Engineer: The target is the head-to-tail stopper: MIHIPFTGNLAAQRRITTVHRIDVTEHGADPGADARVQLKDTDSNGVLLCDIRLAPKESRHIAFSPPLYFPAGVYLQVSAGTVRGSVTGE

The starting design is an 87-residue minibinder: MRRVEADGVTLLFDEERIPPEAQREIQRNYPGRVRAFLEDRSMDFFPLQVPIRRDGREVIAYVQVTPDPGDPRAARLRLKAIYPARR

Co-folded model of the target and the binder:
């Protein structure tokens, strides 16, 4: 089980094909702004498997049951706003 | 669209695109997860990755679940991808 912190896009994690959990918080300057984080297979053009929209200062904690499968590895994109968080997978 | 009532939810399958084996698997084993998604929409959609057999091989059918705009107890299910199962 691997825990990967992020504050921006994560380049393709080819060794991580199964995501068990994502934890993310909108972390922009006060008062914050809307944010969006996406999990895709392979790269920015890959199949979208998770799409999280955050309000200012919102945190989201998602445990996937069953874990999400990314055949060619998980890619994380911060498509709007400023966030911090971690992805947990194997 | 094929309508199935199961476990307190209505499943609206895009039946022309979703393999019949995946439709059967979803209606049998996943209505509770669809209901949970409809009751707590932490994401815009719920990703179902359903193992099925095809030509003697196991593959994953990725079916995306979205709320039906006209019925709060119904979900639309659409095929997004089919890919090989894990090696």
């Amino acid at each position: 089980m691997i825990h990967i912190p992020f504050t921006g896009n994560l380049a393709a994690q080819r060794r991580i094909t199964t995501v068990h959990r994502i934890d993310v918080t909108e972390h922009g300057a006060d008062p914050g702004a809307d944010a969006r984080v996406q999990l895709k297979d392979t790269d920015s053009n890959g199949v979208l498997l998770c799409d999280i929209r955050l309000a200012p200062k919102e945190s989201r904690h998602i445990a996937f049951s069953p874990p999400l499968y990314f055949p060619a590895g998980v890619y994380l994109q911060v498509s709007a706003g400023t966030v911090r968080g971690s992805v947990t997978g194997e | 669209m094929r309508r199935v009532e199961a476990d307190g939810v209505t499943l609206l399958f895009d039946e022309e695109r979703i393999p019949p084996e995946a439709q059967r698997e979803i209606q049998r084993n996943y209505p509770g997860r669809v209901r949970a998604f409809l009751e707590d929409r932490s994401m815009d959609f719920f990703p179902l990755q359903v193992p099925i057999r095809r030509d003697g091989r196991e593959v994953i059918a990725y079916v995306q679940v979205t709320p039906d705009p006209g019925d709060p107890r119904a979900a639309r299910l659409r095929l997004k991808a089919i890919y090989p199962a894990r090696r």

Where do they meet?

Analyst: Binder loops and strands cover a largely hydrophobic patch that includes target Val47, Leu48, Leu49, Ile62 and Tyr69, with target Asp51, Arg53 and Arg60 adding charge. Every structure and binding effect discussed here is computed, not measured.

Engineer: What does S42E/Y62Q do? Binder Ser42 makes a backbone hydrogen bond to target Arg60, while binder Tyr62 touches target Val47, Leu48 and Leu49 and hydrogen-bonds to the Leu48 backbone.

Analyst: Predicted affinity holds level, so the start remains the incumbent, our best design so far. Both hydrogen bonds persist. Binder Gln62 covers less surface, but Glu42 reaches target Ile62, which may compensate.

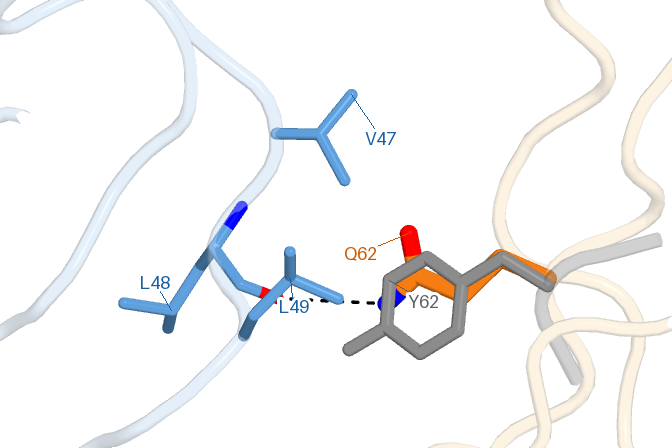
Y62Q beside target Val47, Leu48 and Leu49, with the old side chain gray, the new one orange and target residues blue. Throughout, dashed lines are the polar contacts of just the one model drawn; the text counts only contacts that most of the models share.

Engineer: And Y83W? This strand tyrosine rests against target Tyr69 and Pro71.

Analyst: The modelled interface is about as good, and the edit is not kept. Tryptophan retains target Pro71 and trades Tyr69 for Val47 and Leu49, apparently an even exchange.

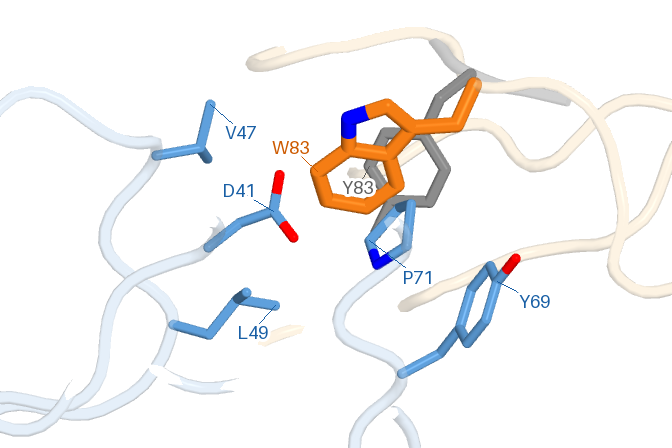
Y83W with target Asp41, Val47, Leu49, Tyr69 and Pro71.

Engineer: F45I/Y83R replaces that tyrosine and a loop phenylalanine lying along target Leu48 through Asp51.

Analyst: Predicted affinity falls sharply, and the binder has no reliable placement. Losing two rings from a hydrophobic surface is a plausible cause, though neither edit can be blamed separately.

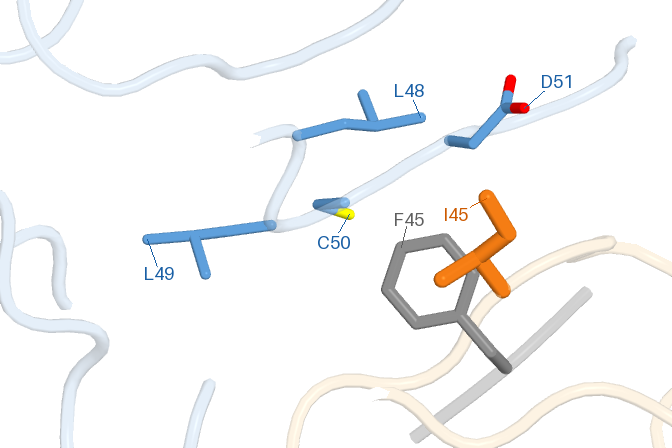
F45I with target Leu48, Leu49, Cys50 and Asp51.

Engineer: What about Y62F, which removes the hydroxyl from the tyrosine bonded to target Leu48?

Analyst: Little changes in predicted affinity, so the incumbent stays. The hydrogen bond goes, but the ring still meets target Val47 and Leu49, suggesting the hydroxyl is dispensable.

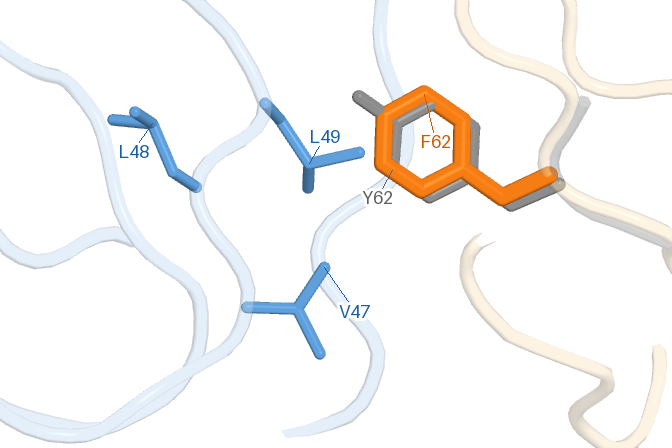
Y62F with target Val47, Leu48 and Leu49.

Engineer: How does R33H/P47Y/R86F fare? Binder Arg33, on a helix, grazes target Ser65 and Pro66; strand residue Pro47 meets target Leu49 and Leu68; loop residue Arg86 touches target Tyr69.

Analyst: The modelled interface deteriorates badly, leaving the contacts uncertain. Tyrosine may be too bulky for the proline's place, but the other edits could contribute.

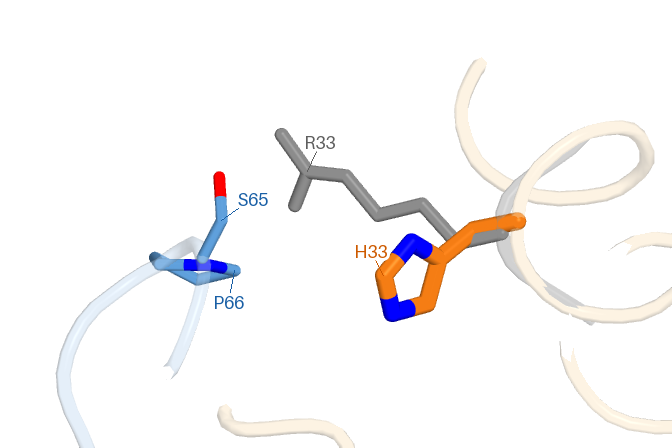
R33H, overlaid on the incumbent's pose, near target Ser65 and Pro66.

Engineer: And P47L alone, at that contact with target Leu49 and Leu68?

Analyst: It is expected to hurt greatly, and no dependable arrangement emerges. Proline's compact ring or its backbone constraint probably matters, which would also fit the tyrosine variant.

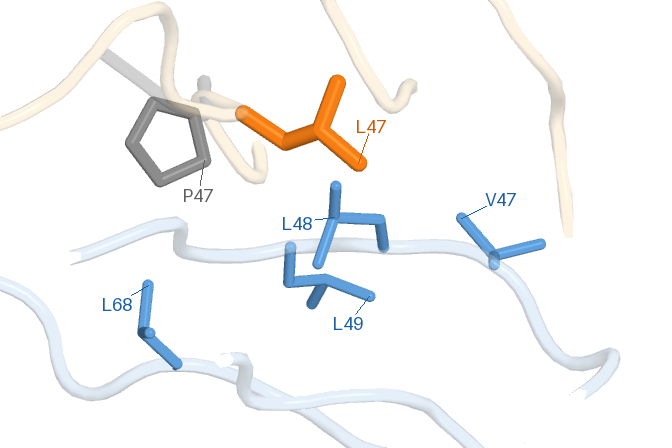
P47L with target Val47, Leu48, Leu49 and Leu68.

Engineer: I60R changes a strand isoleucine that leans on target Tyr69.

Analyst: The modelled interaction gets weaker. The new arginine still touches target Tyr69, but binder Arg86 no longer does. Perhaps the two positive side chains repel each other.

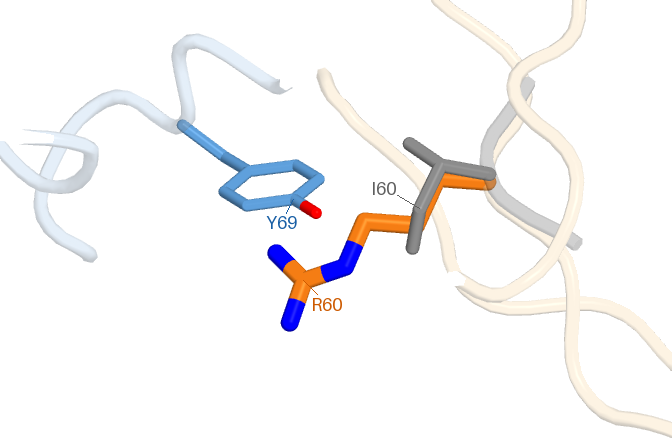
I60R beside target Tyr69.

Engineer: What of R33E/Y62D? The old residues brush target Ser65 and Pro66 and cover target Val47 through Leu49, respectively.

Analyst: Predicted affinity falls steeply, with no trustworthy pose. Burying aspartate against hydrophobic residues is likely costlier than burying neutral glutamine or phenylalanine, although R33E may share the blame.

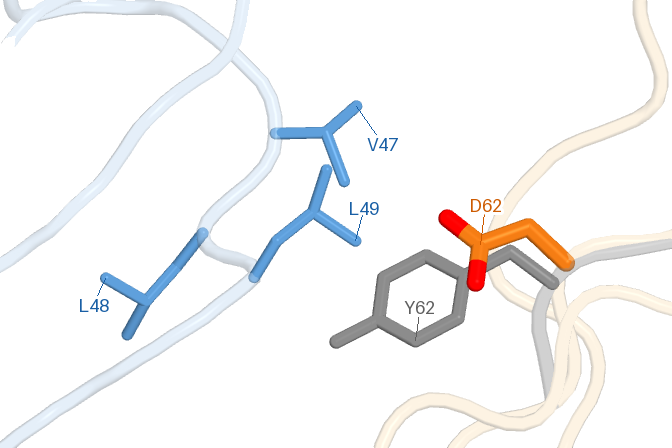
Y62D with target Val47, Leu48 and Leu49.

Engineer: Q49D alters a strand glutamine that touches target Leu49 and Tyr69 and hydrogen-bonds to the latter's backbone.

Analyst: That is expected to hurt severely, and the binder's position becomes uncertain. Aspartate is shorter, charged and lacks glutamine's donor group, so it probably cannot preserve that bond.

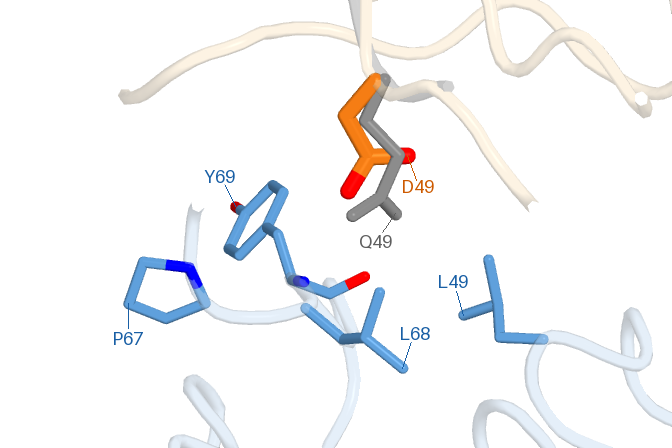
Q49D, overlaid on the incumbent's pose, with target Leu49, Pro67, Leu68 and Tyr69.

Engineer: And Q64Y/A85K/R86Q? Binder Gln64, on a strand, skims target Leu48. In the binder's tail, Ala85 grazes target Tyr69 and Arg86 rests on it.

Analyst: The modelled interaction gets much weaker. No placement is reliable enough for contacts to explain why or to separate the edits.

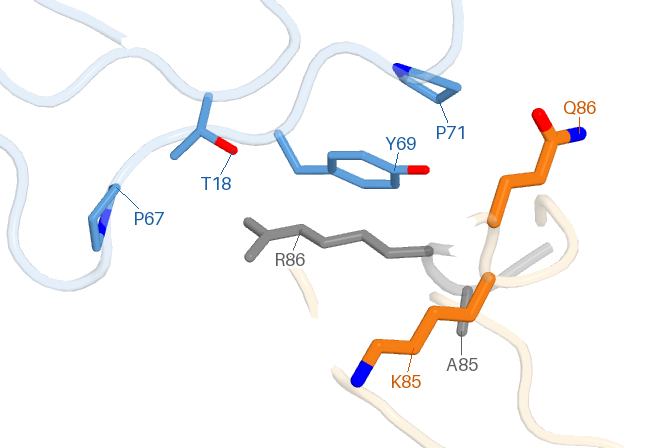
R86Q and A85K, overlaid on the incumbent's pose, with target Thr18, Pro67, Tyr69 and Pro71.

Engineer: S42T/Y83W/R86P changes the serine bonded to target Arg60, the tyrosine on target Tyr69 and Pro71, and the arginine on target Tyr69.

Analyst: Predicted affinity rises, and this variant becomes the incumbent. Threonine keeps the backbone bond, tryptophan covers target Val47, Leu49 and Pro71, and proline meets target Tyr69. Since Y83W alone is neutral, the gain seems to need one or both loop edits, which may reduce flexibility.

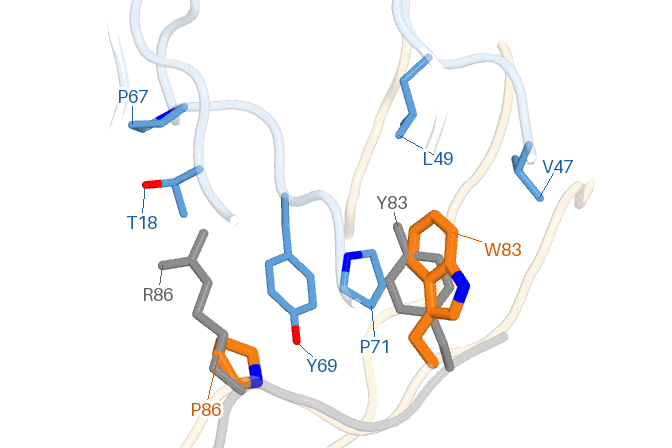
Y83W and R86P with target Thr18, Val47, Leu49, Pro67, Tyr69 and Pro71.

Engineer: What does R33S/D44G/P86S do to it? Binder Arg33 now hydrogen-bonds to the backbone of target Ser65, and Pro86 touches target Tyr69. Binder Asp44, in a loop, forms a salt bridge with target Arg53, close to target Asp51.

Analyst: The modelled interface deteriorates markedly. Binder Ser86 still meets target Tyr69, but Ser33 has no lasting contact and Gly44 only brushes target Asp51. The lost polar interactions and a looser loop could all contribute.

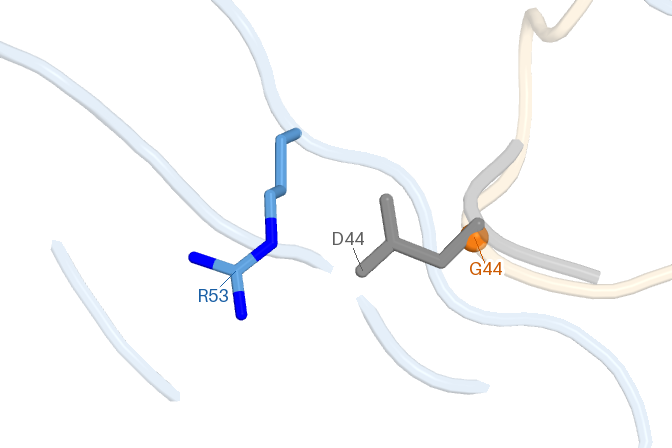
D44G beside target Arg53.

Engineer: How about F45M, replacing the ring along target Leu48 through Asp51?

Analyst: Predicted affinity falls. Methionine keeps target Leu48, Leu49 and Cys50 but misses Asp51. A flexible chain probably covers this stretch less well than a broad ring.

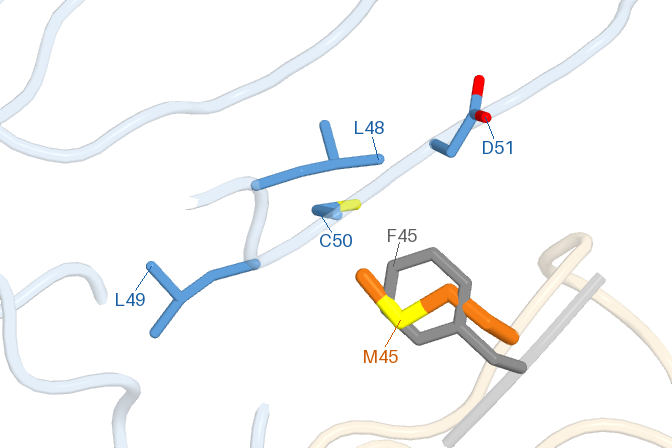
F45M with target Leu48, Leu49, Cys50 and Asp51.

Engineer: And M43H? In the incumbent, this loop methionine nestles against target Cys50, Asp51, Ile52 and Ile62.

Analyst: The edit is expected to hurt. Histidine loses those contacts and scarcely reaches target Arg60, so a rigid, polar ring seems ill suited to this mostly hydrophobic spot.

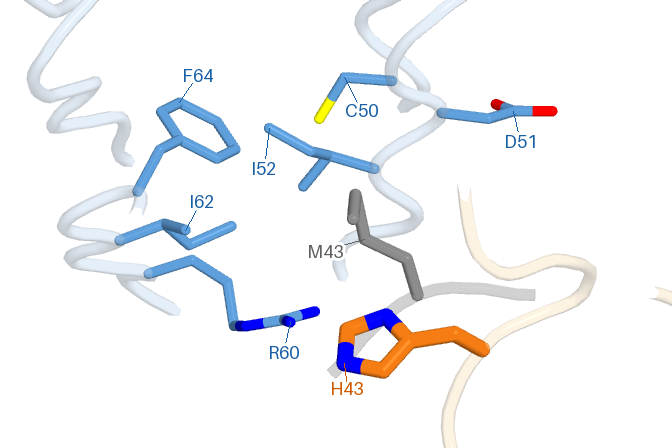
M43H with target Cys50, Asp51, Ile52, Arg60, Ile62 and Phe64.

Engineer: E58D/Y62F changes two residues on one binder strand. Glu58 has no consistent target contact, while Tyr62 covers target Val47 through Leu49 and bonds to the Leu48 backbone.

Analyst: The modelled interface improves, and both edits join the incumbent. Phenylalanine keeps the packing without the hydrogen bond, and binder Asp44 gains a backbone-to-backbone bond with target Asp51. That bond also appears with the neutral Y62F variant, so contacts don't explain the gain. E58D or the edits already carried forward may matter.

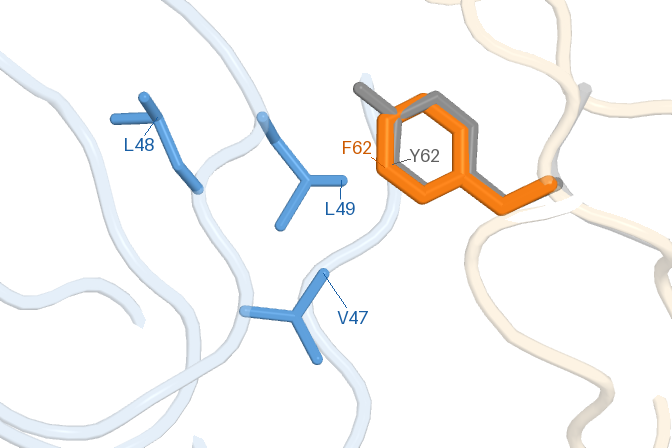
Y62F against target Val47, Leu48 and Leu49.

Engineer: What about D44E? The aspartate touches target Asp51 and Arg53, with that backbone bond to the first and a salt bridge to the second.

Analyst: The modelled interaction gets stronger, making this the incumbent. Glutamate preserves those contacts, but its charge no longer sits close to target Asp51, so the extra length probably eases repulsion. Binder Arg33 also regains its bond to the backbone of target Ser65.

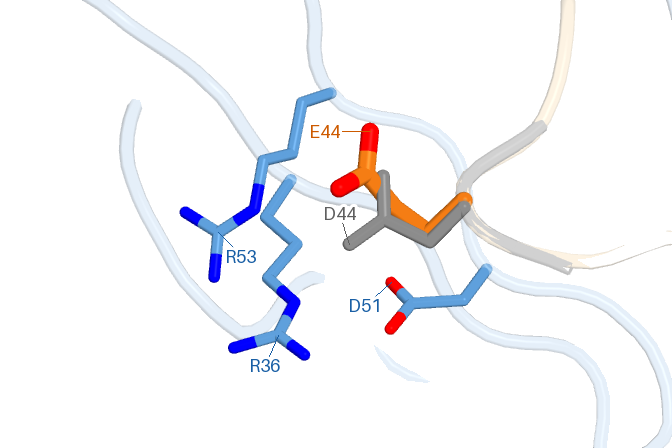
D44E with target Arg36, Asp51 and Arg53.

Engineer: Which design is best overall?

Analyst: The one carrying S42T/D44E/E58D/Y62F/Y83W/R86P, whose modelled interface is far better than the start's: MRRVEADGVTLLFDEERIPPEAQREIQRNYPGRVRAFLEDRTMEFFPLQVPIRRDGRDVIAFVQVTPDPGDPRAARLRLKAIWPAPR

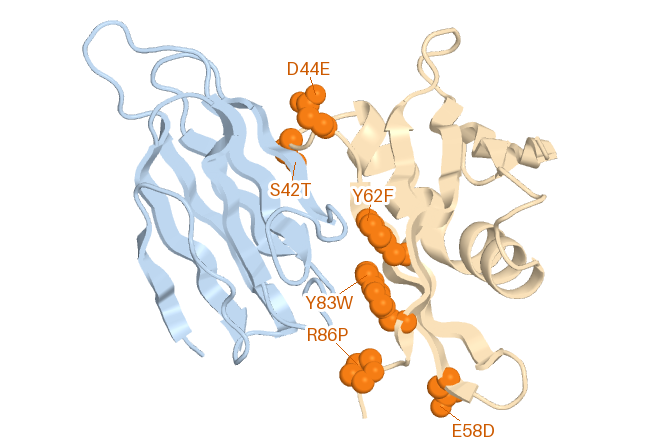
The final complex, with the target pale blue, the binder pale orange and side chains differing from the start as orange spheres.

Engineer: What does this target want from a binder?

Analyst: The predictions favor aromatic cover over target Val47 through Leu49, supplied by binder Phe45, Phe62 and Trp83, though position 62 also tolerates glutamine alongside S42E. They favor flexible, hydrophobic Met43 against target Cys50, Ile62 and Phe64, compact Pro47 on target Leu68, and Gln49's amide bonding to the backbone of target Tyr69. Binder position 44 does best with an acid long enough to pair with target Arg53 while keeping its charge from target Asp51. Binder Thr42, Asp58 and Pro86 are supported only in combinations.

They disfavor leucine at binder position 47, aspartate at 49, histidine at 43, arginine at 60 and losing the ring at 45. Charges at binder positions 62 and 83 also look risky, though that evidence comes from combined edits.